# Nanobody design against a Burkholderiales HTH gntR-type domain-containing protein

Target sequence: MSGLDTQAFIPGQRLVEADLSAHFGVGRNSVREALQRLAAEGVVILLRHRGAVIRSLGLQDTLDVLDVAERMTGLLARSAARAGRSRDRNAQLRQAVKDLVAADRSQDASGFSRARRNFYRALLQLSGSQELRRLFPAIHMPIVHAQHRLPTLQKLRLDDYRHIARAVVSGDEEAADAAGSDHVRNVRAAILENAPPP

Starting nanobody, numbered sequentially along the chain: QVQLQESGGGLVQAGGSLRLSCAASGTDFDELETGWYRQAPGKQREWVAGINEFDYPEYADFVKGRFTISRDNAKNTVFLQMNSLKPEDTAVYYCNRLLLGGGALYIPWGKGTQVTVSS

Backbone model:
């Protein structure tokens, strides 16, 4: 199988429509639609007529992605907090946090990734915003995570997600916004601390 | 390994409706970026609809407004509700991962489920 899963994104890798069509057994129009989806997620850059290239992020490009993600993660958390006190509606968020804790304790990286996605799905559901759902693949920064696989990020994420969930469940919009923004700032700091010195 | 099983096909008159199901077995199909595809005789398999891991749906232009993709809360099943069916919708329908989605990239195509729309 190709290197297009989250574990095998190769910066600068060229994706050719005809090759993907043959590999996956689907028509080229369907491959083109998939490449457009990846471009909208910020994972690839579309080429003129022949496919796409996996984005290769330098440090400054990474920081620029994080600047956008900071504001949008804050907005997502704030929006979720507006409905976050409803016990019935926040049940999925509370369950996702339990699953994150369980996956971290058992060192289950696959389970942690699943619980992380469910955490964001619960926030999106609470927010009620179709536009945030549409844009969210870019917000959760798959290209940054593909290129910066730091061992400390999971523990940092867990602590931050618990803080976000607490603020959302309390219905405190400003605390939720701050918790979401702080999470992205913490990711930024971790990446900067592990960047190679010049 | 994850195995996918399509069901819900059948024979229906034009204008009718069918609901297809995609069930996953094995360990969790928990990165459900799932797509529906179809293949009419003599044609290439083509994407019909998809649902990303955050439940955002997308549709091919030729089915927009007529088909609805959805996911069960248990996350083990994805559905394709097909309304206002036309003879041109006659095909074998398959589910699989969204093309170029995250997670494991390749799941072998299942047998599919036949949809036949008579005029």

All structures and changes in binding described here are computed predictions, not measurements.

## Step 1: G103S/L105E

In the binder's CDR3, G103 has no steady contact and L105 packs against target D5. The pair is predicted to diminish binding sharply, so the starting design remains the baseline. No reliable pose emerges. Glutamate may be repelled by D5, though serine could also restrict the loop.

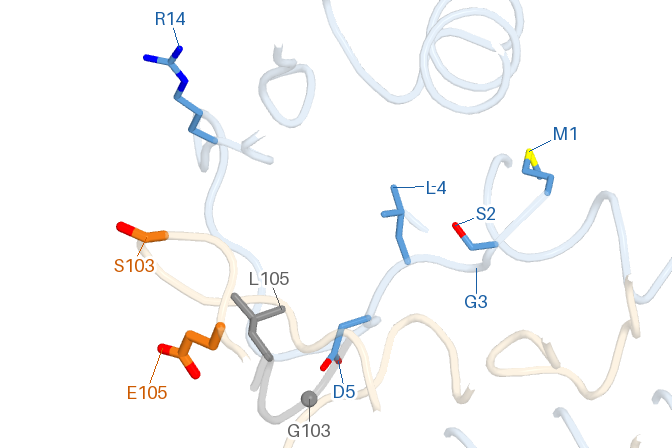
G103S/L105E near target L4, D5 and R14, with old side chains gray, new ones orange and target residues blue. Only one of the repeated predictions is pictured each time, with dashes for its possible hydrogen bonds; the text follows the consensus of the predictions, so the two can differ.

## Step 2: L100R/L105E

CDR3's L100 rests on target L20, F24, L35 and L38, and L105 on D5. These substitutions are predicted to diminish binding. The binder shifts, with R100 grazing target H140 and M141, and E105 grazing A8. The hydrophobic patch probably accommodates arginine poorly, but E105 may share responsibility.

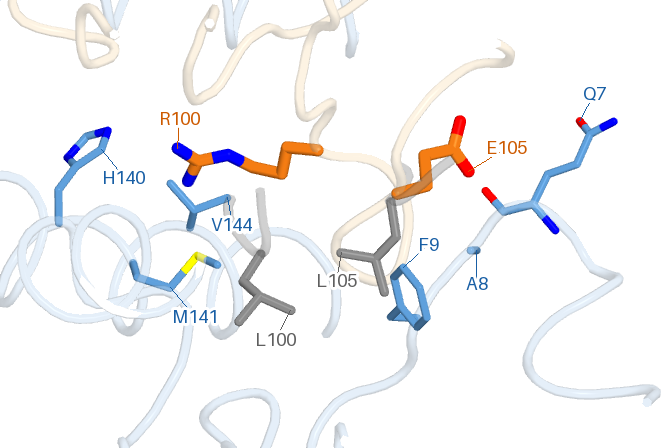
L100R/L105E near target A8, H140 and M141, with the old binder laid onto the new pose.

## Step 3: F29S

F29, in CDR1, has no steady target contact. Serine here is predicted to diminish binding. It makes no contact either, so the interface offers no explanation; phenylalanine may support the loop's shape.

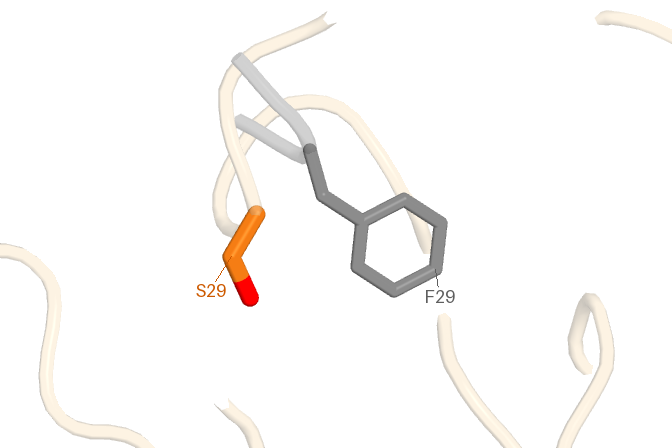
F29S, with no target residue close enough to draw.

## Step 4: D55R/Y56S

In CDR2, D55 forms a salt bridge with target R121, while Y56 lies against R133 and R134. Replacing both is predicted to diminish binding greatly, and the complex cannot be modelled with confidence. Adding positive charge beside arginines and removing an aromatic surface are both plausible causes.

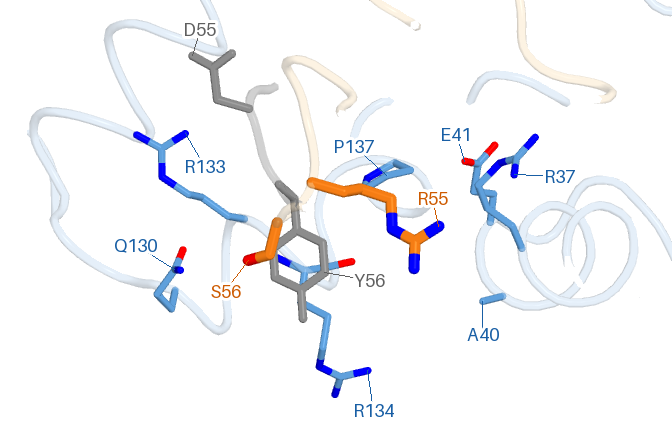
D55R/Y56S laid onto the earlier pose, near target R133, R134 and P137.

## Step 5: L100I/L105A

Binder L100 occupies the hydrophobic patch around target L38, and L105 touches D5. The substitutions are predicted to diminish binding severely, leaving no dependable pose. Isoleucine branches nearer the backbone and alanine is shorter, so shape may matter as well as hydrophobicity.

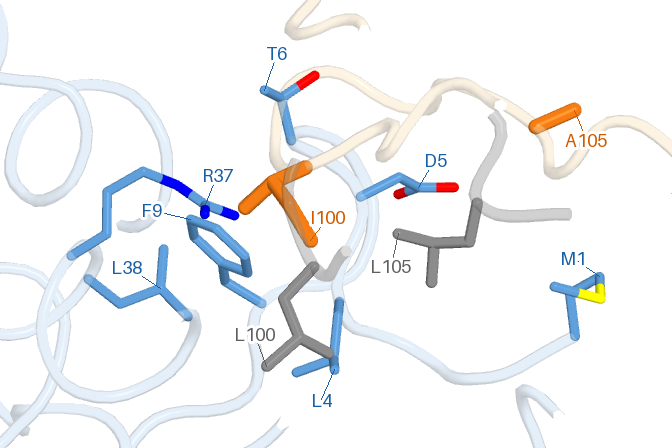
L100I/L105A laid onto the earlier pose, near target D5, R37 and L38.

## Step 6: L100P/G103F

Binder L100 packs on target L20, F24, L35 and L38, while G103 lacks a steady partner. This combination is predicted to diminish binding heavily, with no convincing placement of the binder. Either proline's rigidity or the loss of a flexible glycine could distort CDR3.

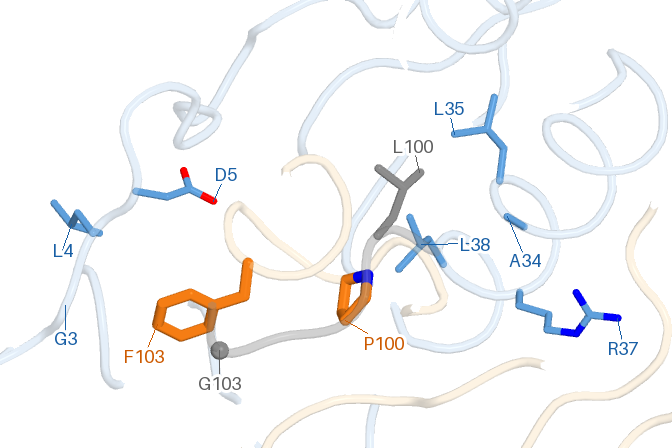
L100P/G103F near target D5, L35 and L38.

## Step 7: E31D/L100F

CDR1's E31 packs against target R117 and forms a salt bridge with it; L100 sits in the hydrophobic patch. Predicted binding is essentially unchanged, and the baseline stays. D31 keeps the bridge and packs on target R114, while F100 meets F9, L15, L20, A34, L35 and L38. The patch seems to accept phenylalanine, though lost packing by binder W47 and L98 may offset any gain.

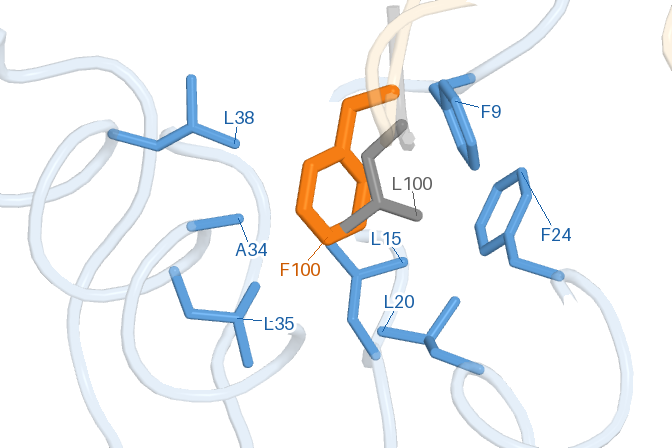
L100F among target F9, L15, L20, L35 and L38.

## Step 8: D28Y/L100W

CDR1's D28 forms a salt bridge with target R114, and L100 packs among L20, F24, L35 and L38. The two aromatics are predicted to diminish binding. Y28 finds no steady partner, W100 packs only on target A34 and L38, and binder L98 and L99 lose some packing. Tryptophan may be too bulky, although its effect is not isolated.

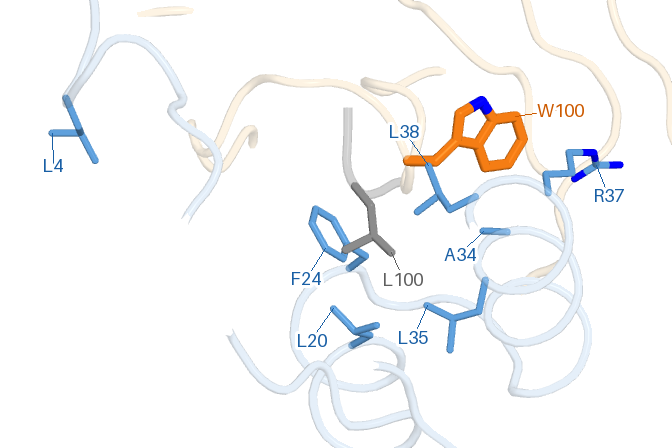
L100W near target F24, A34 and L38.

## Step 9: D28E

Binder D28 pairs with target R114. Lengthening it to glutamate leaves predicted binding about the same, so the baseline stands. The salt bridge disappears, while binder L100 gains target F9. That bridge appears dispensable, at least when the negative charge remains.

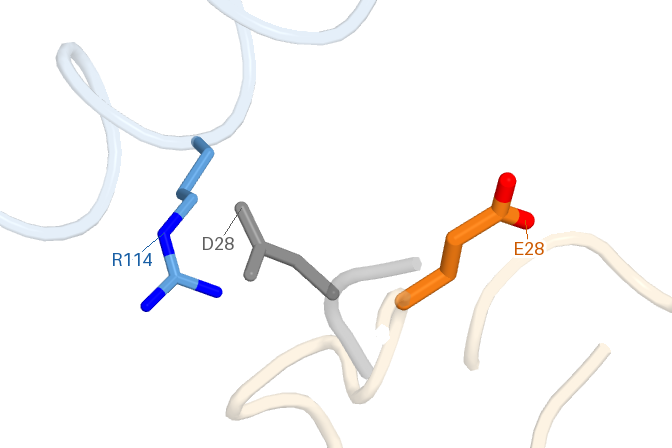
D28E beside target R114.

## Step 10: E31D/E53Q

Binder E31 forms a salt bridge with target R117; CDR2's E53 packs on R117 and has a backbone hydrogen bond to R121. Together the substitutions are predicted to boost binding, and this becomes the baseline. D31 and Q53 preserve those contacts, which leaves the gain unexplained. E31D also appeared in the neutral step 7, but neither substitution is tested alone.

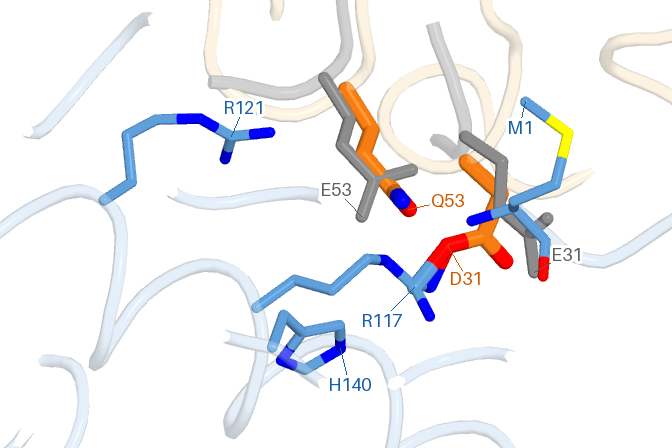
E31D/E53Q near target R117, R121 and H140.

## Step 11: D28N/D30I

In CDR1, D28 and D30 both form salt bridges with target R114. Removing their charges is predicted to diminish binding. N28 merely packs on R114, I30 has no steady contact, and binder D31 gains a bridge to R121 but stops packing on R117. This arginine-rich helix probably prefers an acidic loop.

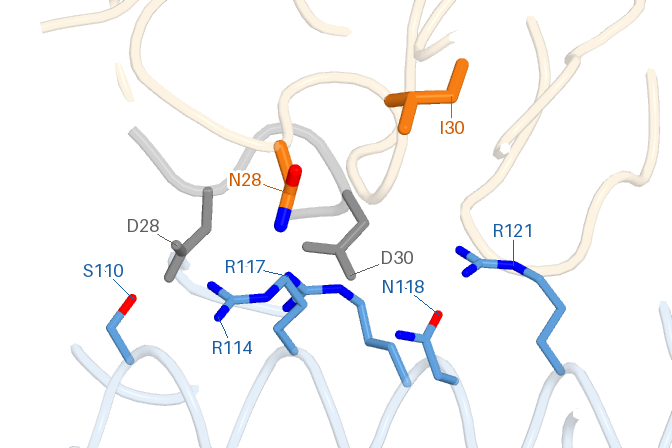
D28N/D30I near target R114, R117 and R121.

## Step 12: L99W/G103D

CDR3's L99 packs on target F24, V26, V31 and A34, with a backbone hydrogen bond to R37; G103 brushes F9. The pair is predicted to diminish binding substantially. The binder moves, neither new residue holds a contact, and binder D30, Q53 and L98 lose packing. Tryptophan's bulk or the loss of glycine may disturb CDR3.

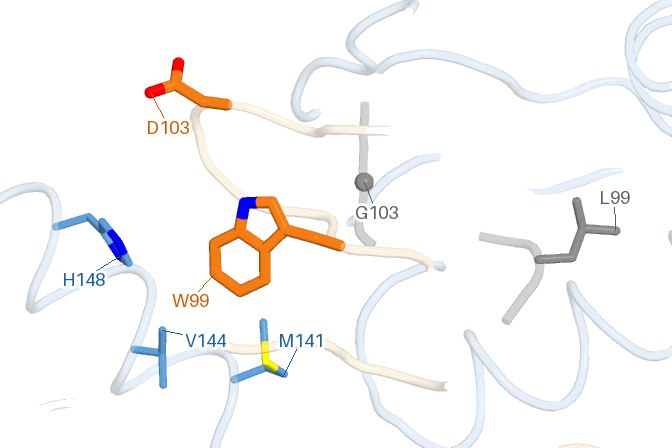
L99W/G103D near target M141, V144 and H148, with the old binder laid onto the new pose.

## Step 13: Q53F/G101V

Binder Q53 contacts target R117 and R121, while CDR3's G101 skims M1, S2, G3 and R37. The variant is predicted to diminish binding. In a shifted pose, F53 adds target H140 and M141, V101 has no steady partner, and binder D31 loses its bridge to R117. The added packing apparently fails to compensate for the rearrangement.

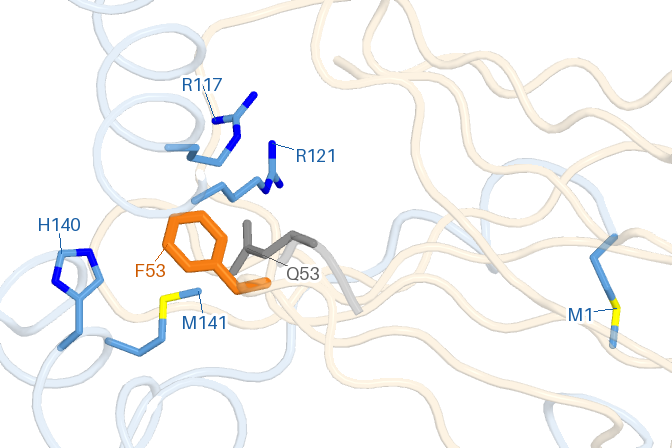
Q53F near target R117, H140 and M141.

## Step 14: L99Y

Binder L99 lies against target F24, V26, V31 and A34 and bonds through the backbone to R37. Tyrosine is predicted to boost binding and joins the baseline. Yet Y99 has no steady target contact. The pose shifts: binder D28 bridges to target R117, L32 packs on V43 and Q44 on V26, while D30, D31 and W47 lose packing. The benefit probably comes indirectly, through this reseating.

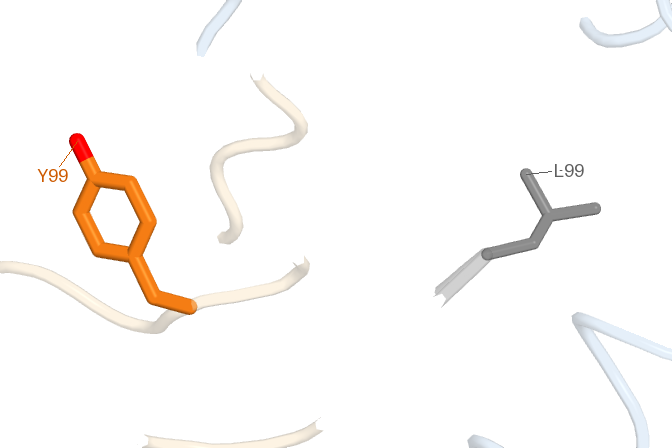
L99Y with the old binder laid onto the new pose and no target residue close enough to draw.

## Step 15: D28W/I107L

Binder D28 now pairs with target R117, and CDR3's I107 packs on F9 and F24. A large effect follows: the pair is predicted to diminish binding. The binder shifts and neither replacement keeps a steady contact. The lost salt bridge could be responsible, as could leucine's different branching.

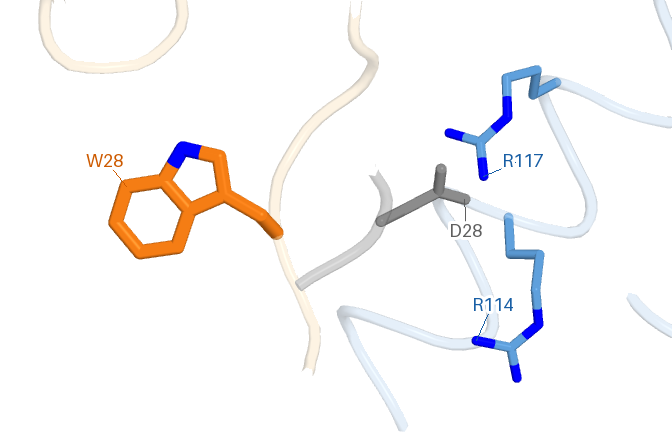
D28W near target R114 and R117.

## Step 16: F54L/P108V

CDR2's F54 packs on target Y120, L124, F136, P137 and H140, with a backbone hydrogen bond to R133; CDR3's P108 has no steady contact. The pair is predicted to boost binding and is carried forward. L54 keeps those partners except Y120 and R133, and V108 grazes target D5 and T6. Binder D55 regains its bridge to target R121, and D31 its packing on R117. Smaller leucine may let CDR2 settle, or valine may relax CDR3.

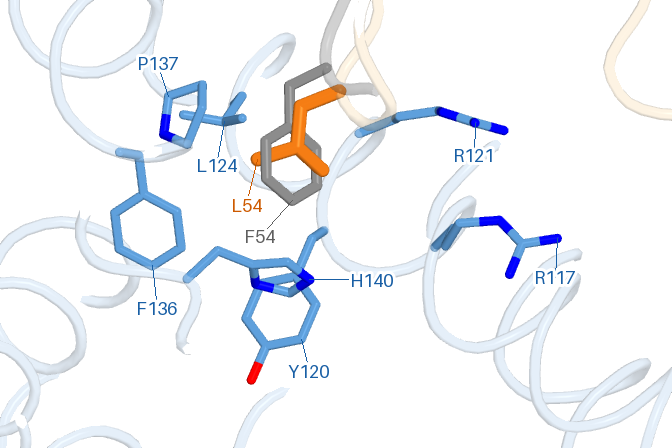
F54L among target L124, F136, P137 and H140.

## Step 17: Y99K/G103A

Binder Y99 just reaches target T6, and G103 makes a backbone hydrogen bond with A146. Changing both is predicted to diminish binding. K99 has no steady contact, A103 packs on target P11 instead of bonding to A146, and binder A104 loses I10. The loop may need glycine's flexibility, though lysine could contribute.

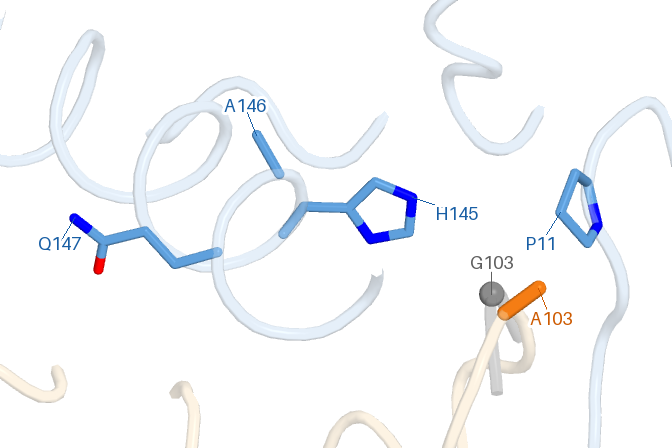
G103A near target P11 and A146.

## The best design and what the target favors

The step 16 design is the best, carrying E31D/E53Q/F54L/L99Y/P108V. It is predicted to boost binding greatly over the start, and its interface is modelled confidently.

Final sequence: QVQLQESGGGLVQAGGSLRLSCAASGTDFDDLETGWYRQAPGKQREWVAGINQLDYPEYADFVKGRFTISRDNAKNTVFLQMNSLKPEDTAVYYCNRLYLGGGALYIVWGKGTQVTVSS

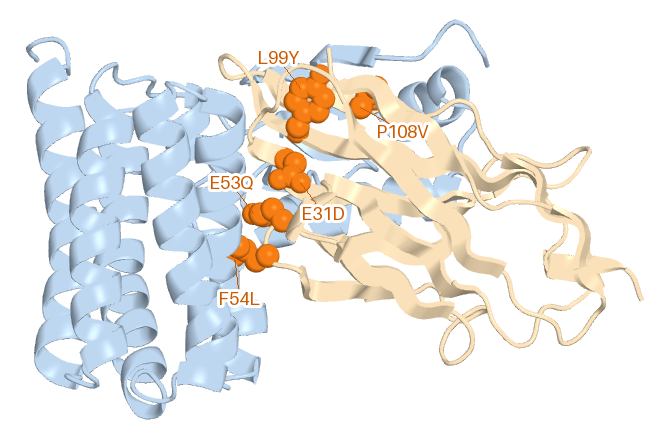
The final complex, with the target pale blue, the binder pale orange and side chains that differ from the start as orange spheres.

The predictions favor acidic side chains facing the target's arginines: binder D28 and D31 at R117, D55 at R121 and E33 at R37. Neutral glutamine suits binder position 53. In CDR2, leucine at 54 fits target L124, F136, P137 and H140, while aromatic Y56 covers R133 and R134.

CDR3 favors hydrophobic packing and backbone pairing. Binder L98 meets target L38, L100 now meets P142, I143 and A146, and I107 meets F9 and F24. The backbones of binder L105, I107 and W109 bond to target F9, Q7 and D5, respectively. Framework residues Y37, Q44, R45 and W109 surround target V26. Tyrosine is favored at binder 99, apparently for its effect on the pose.

The predictions argue against removing F29, stripping CDR1's negative charge, placing arginine at 55, or putting charge, proline or tryptophan at 100. Every variant replacing G103 or L105 also fares worse. Apart from F29S, these warnings rest on paired substitutions, so individual responsibility remains uncertain.